# Shaping an antibody against a DUF6972 protein

The target is a DUF6972 domain-containing protein from Cyanophyceae, or possibly one domain of it: MQRLLQREGFVHVFNDEATMLRVAQAIIENGEFTGIIRNNERYGLYFASAIGYRIDINGSQIPLHYGEIKVTGDKYHVIPRTRPSQ

The starting antibody Fv, numbered sequentially along each chain: VH: QVQLVQSGAEVKKPGASVKVSCRASGYLSLDDSISWVRQAPGQGLEWMGWISLDDRETDYSQKLQGRVTMTTDTSTNTVYMELRTLQSDDTAVYYCARSKGLGGVRGGGYALDVWGQGTTVTVSS VL: DVVMTQSPLSLPVTLGQPASISCRSSQSRLEKYLPSFLNWFQQGPGQSPRRLIYKASNRASGVPDRFSGSGSGTDFTLKISRVEAEDVGVYYCMQNLETPYTFGGGTKVEIK

Co-folded model of the target and the binder:
Amino acid sequence: MQRLLQREGFVHVFNDEATMLRVAQAIIENGEFTGIIRNNERYGLYFASAIGYRIDINGSQIPLHYGEIKVTGDKYHVIPRTRPSQ
Amino acid sequence: QVQLVQSGAEVKKPGASVKVSCRASGYLSLDDSISWVRQAPGQGLEWMGWISLDDRETDYSQKLQGRVTMTTDTSTNTVYMELRTLQSDDTAVYYCARSKGLGGVRGGGYALDVWGQGTTVTVSS
Amino acid sequence: DVVMTQSPLSLPVTLGQPASISCRSSQSRLEKYLPSFLNWFQQGPGQSPRRLIYKASNRASGVPDRFSGSGSGTDFTLKISRVEAEDVGVYYCMQNLETPYTFGGGTKVEIK
């Protein structure tokens, strides 16, 4: 986390692991396909409550309401975002 | 309403680099992304890549991979595209274009809805 | 990479008459999604492109209703019901289903 803050100036984090798992499951069940970037399929959903935060190097926080799964082979990664990566 | 204003024309020699700026006037959401599209004289449009403003994720056209870098400066609402190791066939008008992010977007909705005025880059020996 | 093939390449039209432009995609594996990622752009002489149609058939804000888009699968059409002098320029289809995003080769519309 701190190394990403130094390199990128911000980081995206889920509220907690339970939220991350709940978001991933919701996307697996109901996610919308949003396209292919670098050969990875993307699926996502919006959530009424914040699922995580963008934290900048100054400690400022912006709530994130979009969960996105990137599919690589038979694996996936879930990321909190503001909007689909398009 | 958003306008994209690009930096001025550039004349470069082969082997040099160019860095084109694209500044948004008005509100530019972290939800948005910026693509760069170029057009050689008398030719069609070629997508070069994009940068997402919320996490700075990039995807570059493989043709340009290794020569192009896109960056942001959120304090000035500006996106930059740098193209290195210029060749004569890089002579083109370079456009920035926004893809608007909106909550509840379904499918591919809002790609390239606002375009900058273009920046002419001429590479000549 | 997905290839977008436009026809015709040049389209001379008489003022007030209809025009029709075709765009076909090489994307067959994901063709069921393609209409949601199909866009049309207009570039007037000496101008930046502007978006006309998104999601195959939705007009962008400020686009006159004489422009319409249609299509499904891999085949798409842009129609101008009555060509006006201001419609001259080059028209491009584009897919943003998968990177790299790709444009058609363009169709130059001109008044004969």

All structures and effects of sequence changes here are inferred from computer predictions, and none has been measured.

## Heavy CDR2 and light CDR3

Is predicted binding worse after changing heavy aspartate 55 to arginine, heavy threonine 58 to isoleucine, light tyrosine 33 to histidine and light leucine 97 to phenylalanine? Yes, far worse, and the variant cannot be placed reliably. Originally, heavy Asp55 pairs with target Arg81, heavy Thr58's backbone bonds to target Arg38, and both light residues rest on target Phe33. Putting arginine opposite arginine may cause repulsion, though any of the changes could contribute.

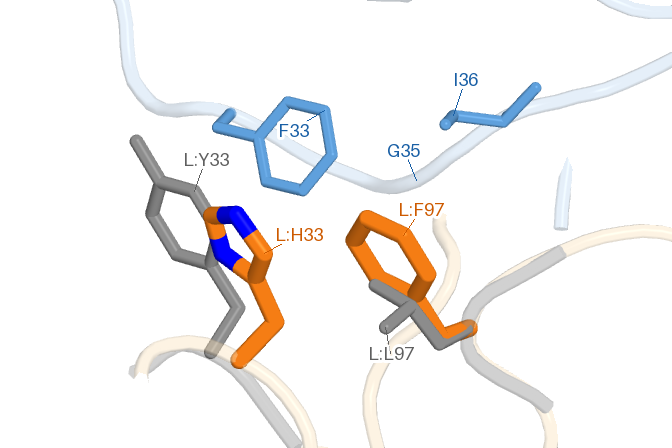
Light leucine 97 to phenylalanine and tyrosine 33 to histidine, overlaid on the earlier pose near target Phe33 and Ile36, with old side chains gray, new ones orange and target residues blue. The close-ups each come from a single predicted structure, whose polar contacts are dashed; the description keeps to bonds found in a majority of the models.

Does changing light tyrosine 101 to valine sacrifice predicted binding strength? Yes, and the pose becomes uncertain. The tyrosine only grazes target Gln86, which hardly explains the loss. Its ring may help support the surrounding loops.

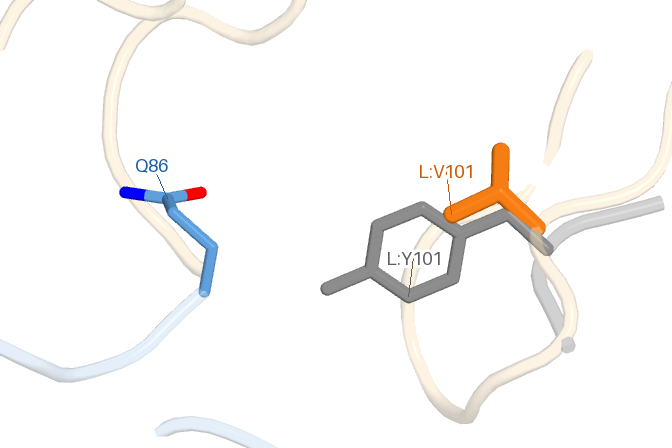
Light tyrosine 101 to valine, beside target Gln86.

How do heavy aspartate 54 to isoleucine and heavy valine 105 to phenylalanine affect recognition? Predicted recognition suffers badly, with no dependable pose. In CDR2, heavy Asp54 forms a salt bridge with target Arg81 and hydrogen-bonds to target Thr82, jobs that a hydrocarbon side chain cannot do. Heavy Val105 merely brushes target Glu32 and Tyr46, although a bulkier ring there could also hurt.

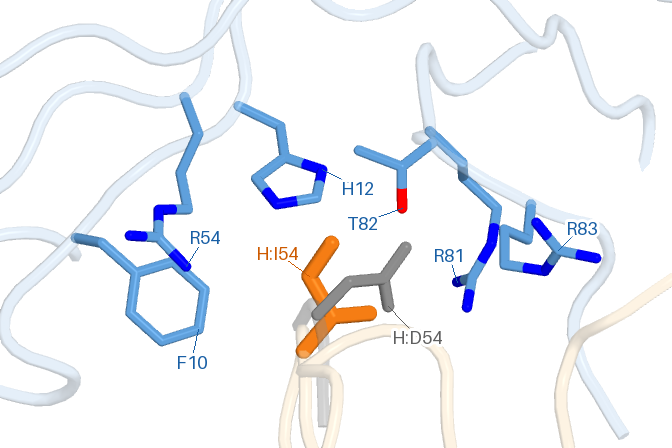
Heavy aspartate 54 to isoleucine, among target His12, Arg54, Arg81 and Thr82.

## Around target Ile36 and Arg83

Do heavy serine 33 to asparagine and light leucine 30 to tyrosine improve predicted binding? No, it is neither better nor worse. Heavy position 33 trades a hydrogen bond to target Gln86's backbone for one to target Arg83. Light Tyr30 keeps leucine's contact with target Ile36 and adds a hydrogen bond to target Glu41. The starting sequence remains the best design so far.

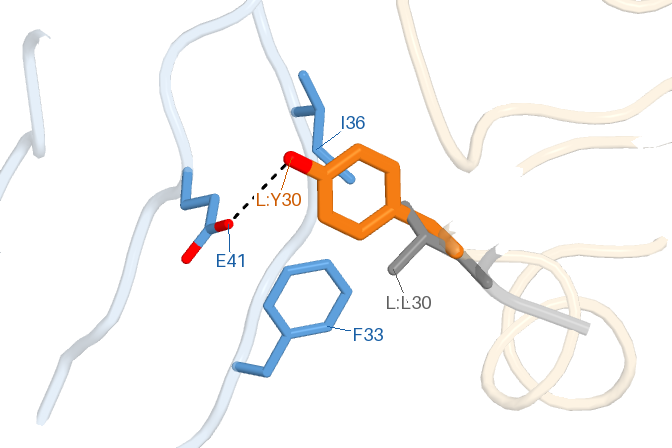
Light leucine 30 to tyrosine, near target Phe33, Ile36 and Glu41.

Are heavy aspartate 54 to glutamate, heavy glycine 101 to leucine, light leucine 30 to tyrosine and light glutamate 98 to glutamine likely to strengthen binding? Yes, it is predicted to improve, and all four are carried forward. The longer heavy Glu54 pairs with target Arg83 instead of Arg81. Heavy Leu101 supplies a nonpolar surface for target Pro84, while the unchanged heavy Tyr110 gains contacts with target Pro84 and Gln86. Light Tyr30 again reaches target Glu41, and light Gln98 stays against target Ile36 without a charge. The credit belongs to the combination.

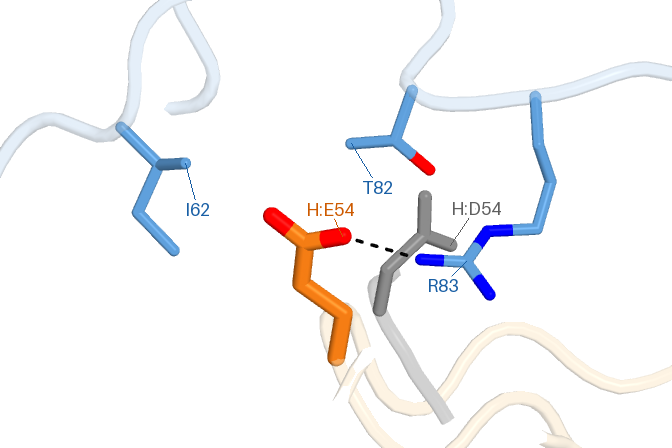
Heavy aspartate 54 to glutamate near target Thr82 and Arg83, with the old binder overlaid on the new pose.

True or false: light leucine 97 to tyrosine and light threonine 99 to serine would boost predicted affinity. False; it goes down. Both keep their backbone hydrogen bonds to target Ile36. However, light Tyr97 loses the packing against target Phe33 and Ile36, and light Ser99, lacking threonine's methyl group, leaves target Ile37. Side-chain fit seems to matter even when the backbones stay paired.

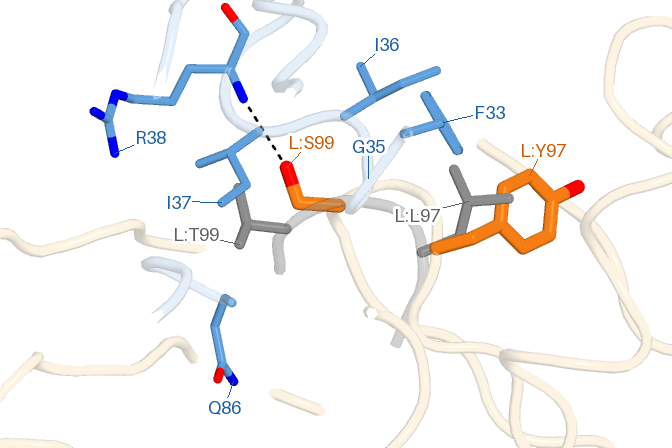
Light leucine 97 to tyrosine and threonine 99 to serine, along target Phe33, Ile36, Ile37 and Arg38.

Is binding predicted to be worse with heavy glutamate 54 to aspartate, heavy leucine 101 to serine, heavy tyrosine 110 to glutamine and light tyrosine 30 to asparagine? Yes, worse than the best design so far. Heavy Asp54 returns to target Arg81, heavy Ser101 shifts from target Pro84 to Arg83, and heavy Gln110 has no lasting contact. Light Asn30 loses target Glu41 and only skims Ile36. These smaller polar residues probably cover too little surface.

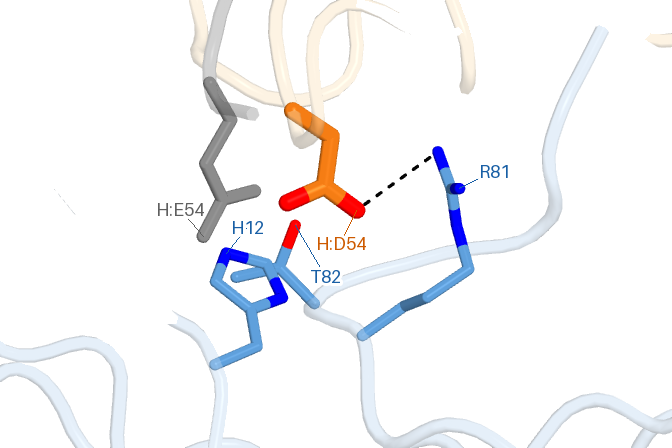
Heavy glutamate 54 to aspartate near target His12, Arg81 and Thr82, with the old binder overlaid on the new pose.

## The target's Phe10, central strand and tail

Does heavy arginine 56 to leucine sacrifice predicted binding strength? No, strength is preserved. The arginine only grazes target Arg54, whereas leucine settles against target Phe10. Meanwhile, heavy Leu101 slips from target Pro84 to Arg83. Position 56 apparently does not need its charge, but the change is not kept.

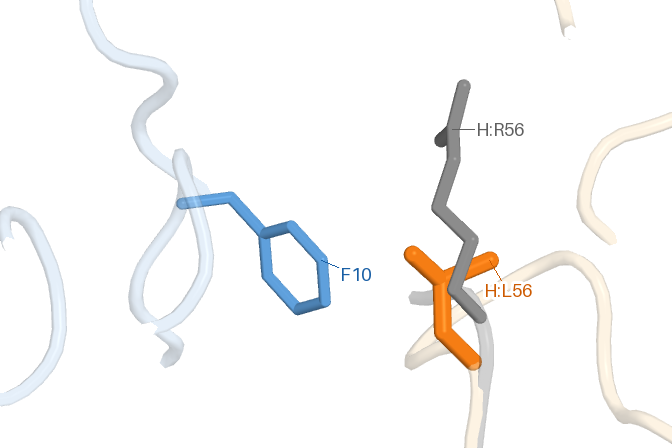
Heavy arginine 56 to leucine beside target Phe10, with the old binder overlaid on the new pose.

What do heavy leucine 30 to glutamine and light threonine 99 to isoleucine do to recognition? Predicted recognition suffers greatly. Heavy position 30 loses its backbone hydrogen bond to target Arg83 and lies against target Arg54 instead. Light Ile99 still meets target Ile36 and Ile37 but, without a hydroxyl, cannot bond to target Arg38's backbone. Threonine may suit this spot because it offers both a methyl and a hydroxyl, though neither change is tested alone.

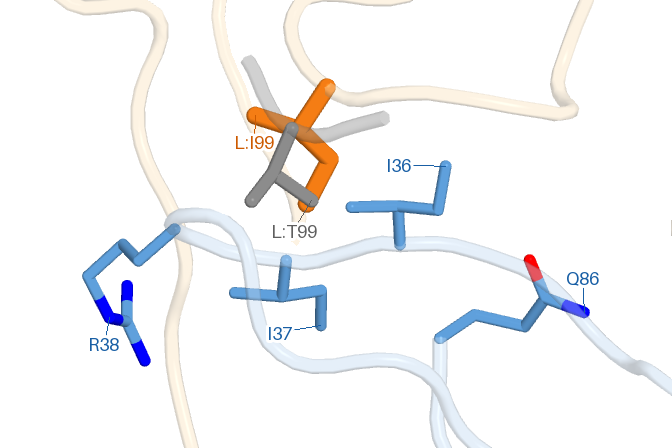
Light threonine 99 to isoleucine, beside target Ile36, Ile37 and Arg38.

Are heavy tryptophan 50 to serine and light tyrosine 33 to tryptophan an improvement? No, they are a predicted regression. Heavy Trp50 lies against target Gln86 and hydrogen-bonds to its backbone, while the small serine holds no contact. Either light-chain ring meets target Phe33, so losing the heavy tryptophan is the likelier cause.

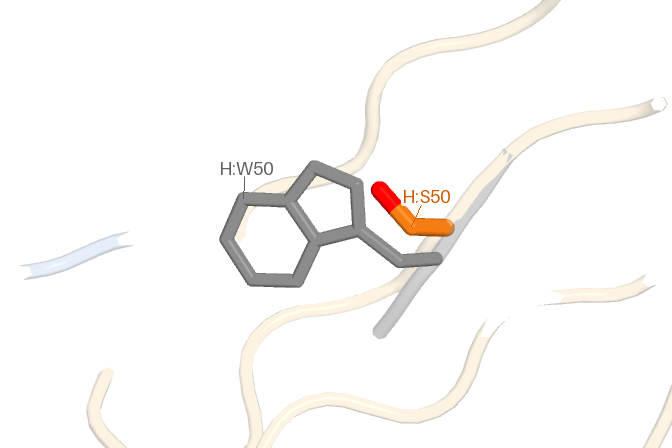
Heavy tryptophan 50 to serine, with the old binder overlaid on the new pose and no target residue near enough to draw.

Are heavy aspartate 55 to glutamate, heavy aspartate 59 to glutamate, heavy tyrosine 110 to proline and light phenylalanine 37 to asparagine likely to strengthen binding? No, they are predicted to weaken it. Heavy Glu55 trades target Arg54 and Thr82 for a salt bridge with Arg81, and heavy Glu59 gains one with target Arg38. But heavy Pro110 gives up the hydrogen bond to target Pro84, and light Asn37 leaves target Phe33 and Thr34. The new charge pairs apparently cannot make up for the missing aromatic rings.

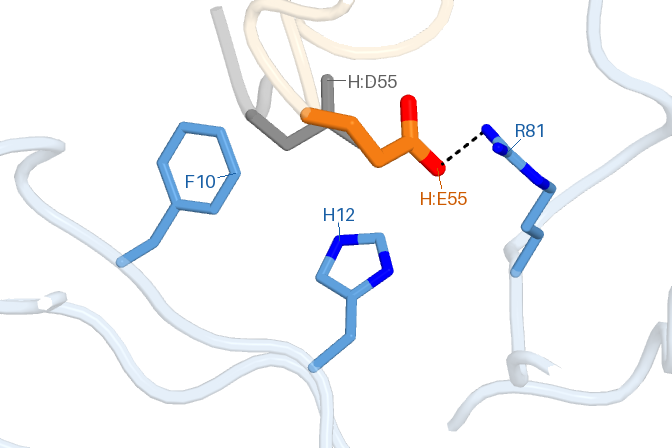
Heavy aspartate 55 to glutamate near target Phe10, His12 and Arg81, with the old binder overlaid on the new pose.

## The Phe33 patch and heavy-chain loops

True or false: heavy alanine 111 to valine and light leucine 97 to methionine would boost predicted affinity. True, it goes up, and both are kept. Heavy position 111 has no stable target contact either way. Flexible light Met97 retains target Phe33 and the backbone bond to Ile36, though it no longer packs against that residue. Elsewhere, heavy Ser33 bonds to target Gln86 and heavy Glu54 pairs with target Arg54, so the benefit may be indirect.

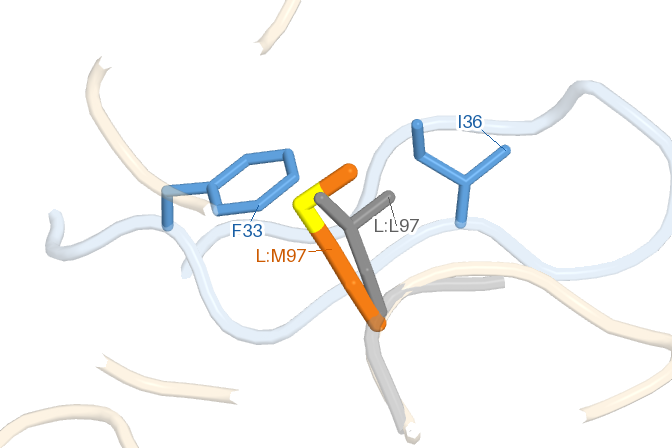
Light leucine 97 to methionine, beside target Phe33 and Ile36.

Is predicted binding worse with heavy aspartate 31 to asparagine, heavy arginine 56 to phenylalanine, light arginine 29 to tryptophan and light tyrosine 30 to tryptophan? Yes, worse. Heavy Asn31 loses a backbone hydrogen bond to target Arg83, and heavy position 56 still just brushes target Glu8. Light Trp29 loses arginine's faint contact with target Glu41. Light Trp30 covers the same patch as tyrosine but drops the hydrogen bond to that glutamate, suggesting that bulk alone is insufficient.

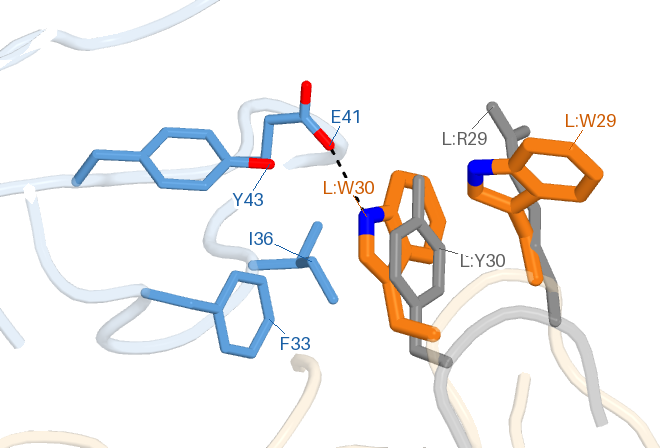
Light arginine 29 and tyrosine 30, each changed to tryptophan, near target Phe33, Ile36 and Glu41.

Does heavy threonine 58 to leucine sacrifice binding strength? No, predicted strength improves, and this becomes the best design so far. Neither residue stays in contact with the target, so the leucine may act by repositioning its loop. Nearby heavy Asp55 and Glu57 gain salt bridges to target Arg83, and light Tyr101 bonds to target Gln86's backbone, although heavy Glu54 lets go of target Thr82.

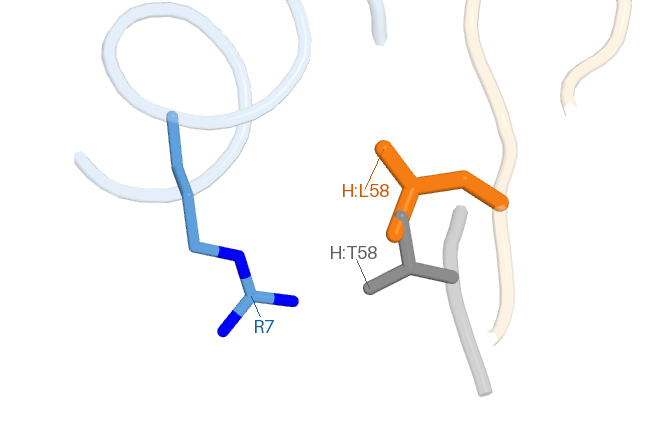
Heavy threonine 58 to leucine, shown with target Arg7.

How is recognition affected by heavy glutamate 54 to glutamine, heavy aspartate 55 to leucine, heavy arginine 106 to glutamate and light tyrosine 30 to histidine? It looks essentially the same in the prediction, and the changes are set aside. The heavy changes remove salt bridges to target Arg54, Arg83 and Glu32, respectively. Possibly compensating, heavy Leu55 lies against both arginines and heavy Glu57 picks up target Arg54. Light His30 loses target Phe33 but preserves the hydrogen bond to Glu41.

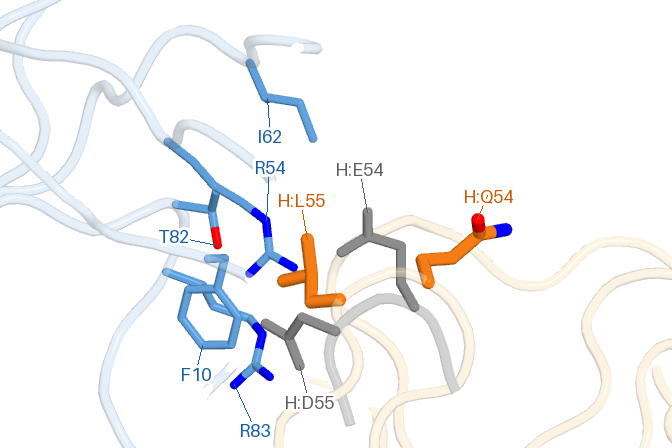
Heavy glutamate 54 to glutamine and aspartate 55 to leucine, near target Phe10, Arg54 and Arg83.

## Heavy CDR3 and target Pro84

Do heavy leucine 101 to isoleucine, heavy glycine 104 to serine, light phenylalanine 37 to glutamine and light tyrosine 101 to phenylalanine improve predicted binding? No, they bring a large regression and a shifted pose. Heavy Ile101 keeps target Pro84 and adds Arg83 and Gln86, while heavy Ser104 makes only glancing contacts. Light Gln37 loses the packing along target Phe33 to Gly35, and light Phe101 lacks the hydroxyl that bonded to target Gln86. Those light-chain losses are plausible causes, but none is isolated.

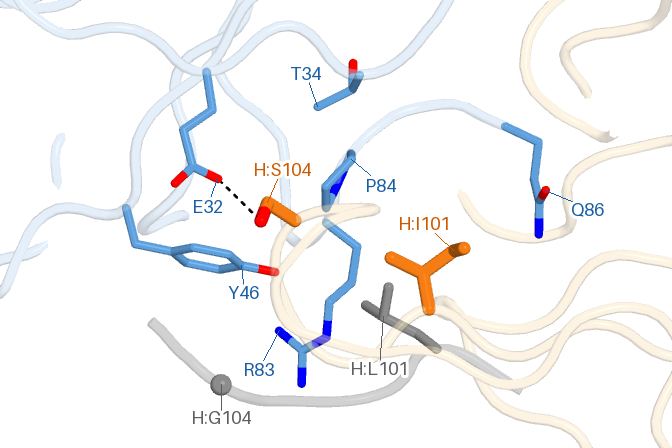
Heavy leucine 101 to isoleucine and glycine 104 to serine, near target Tyr46, Arg83, Pro84 and Gln86.

Is heavy leucine 101 to alanine likely to strengthen binding? No, it is predicted to weaken it sharply. Alanine touches target Arg83 instead of Pro84, and heavy Asp55 and Glu57 lose their salt bridges to that arginine. Since the Pro84 contact lapsed harmlessly in an earlier trial, leucine's bulk may matter more broadly, by holding the target's tail in position.

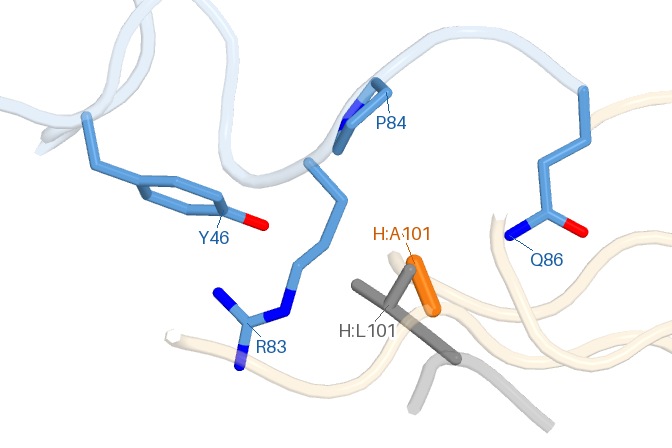
Heavy leucine 101 to alanine, near target Arg83, Pro84 and Gln86.

## What this target wants

The overall best design comes from the heavy threonine 58 to leucine trial and also carries heavy Glu54, Leu101 and Val111 with light Tyr30, Met97 and Gln98. It is predicted to bind far better than the start, with a confidently modelled interface.

Its sequence is: VH: QVQLVQSGAEVKKPGASVKVSCRASGYLSLDDSISWVRQAPGQGLEWMGWISLEDRELDYSQKLQGRVTMTTDTSTNTVYMELRTLQSDDTAVYYCARSKLLGGVRGGGYVLDVWGQGTTVTVSS VL: DVVMTQSPLSLPVTLGQPASISCRSSQSRYEKYLPSFLNWFQQGPGQSPRRLIYKASNRASGVPDRFSGSGSGTDFTLKISRVEAEDVGVYYCMQNMQTPYTFGGGTKVEIK

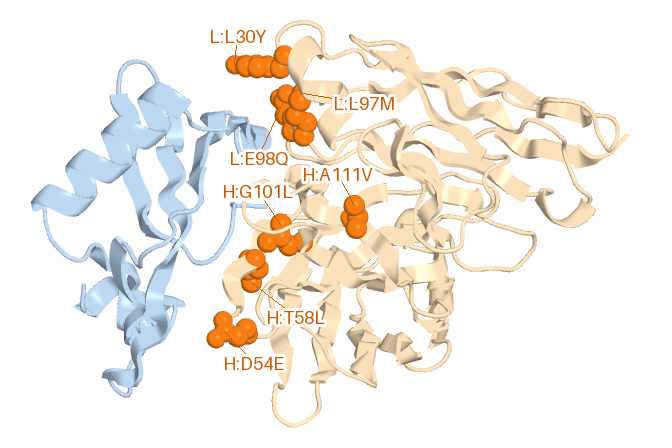
The final complex, with the target pale blue, the binder pale orange and side chains that differ from the start as orange spheres.

Along the target's Phe33 to Arg38 stretch, the predictions favor aromatic rings at light 33 and 37, methionine at light 97 and threonine at light 99, with the last two also pairing with target Ile36's backbone. Light 30 suits a ring that can hydrogen-bond to target Glu41.

At the target's Pro84 and Gln86, they favor heavy Trp50, Leu101 and Tyr110 together with light Tyr101. Acidic residues at heavy 54, 55, 57 and 59 complement the target's arginines, although individual salt bridges appear replaceable. Leucine at heavy 58 helps without direct contact.

The clearest changes to avoid are shrinking heavy Leu101 to alanine and light Tyr101 to valine, each unfavorable alone. The combined trials also argue against arginine at heavy 55 and against trading the interface's aromatic rings for small or polar side chains.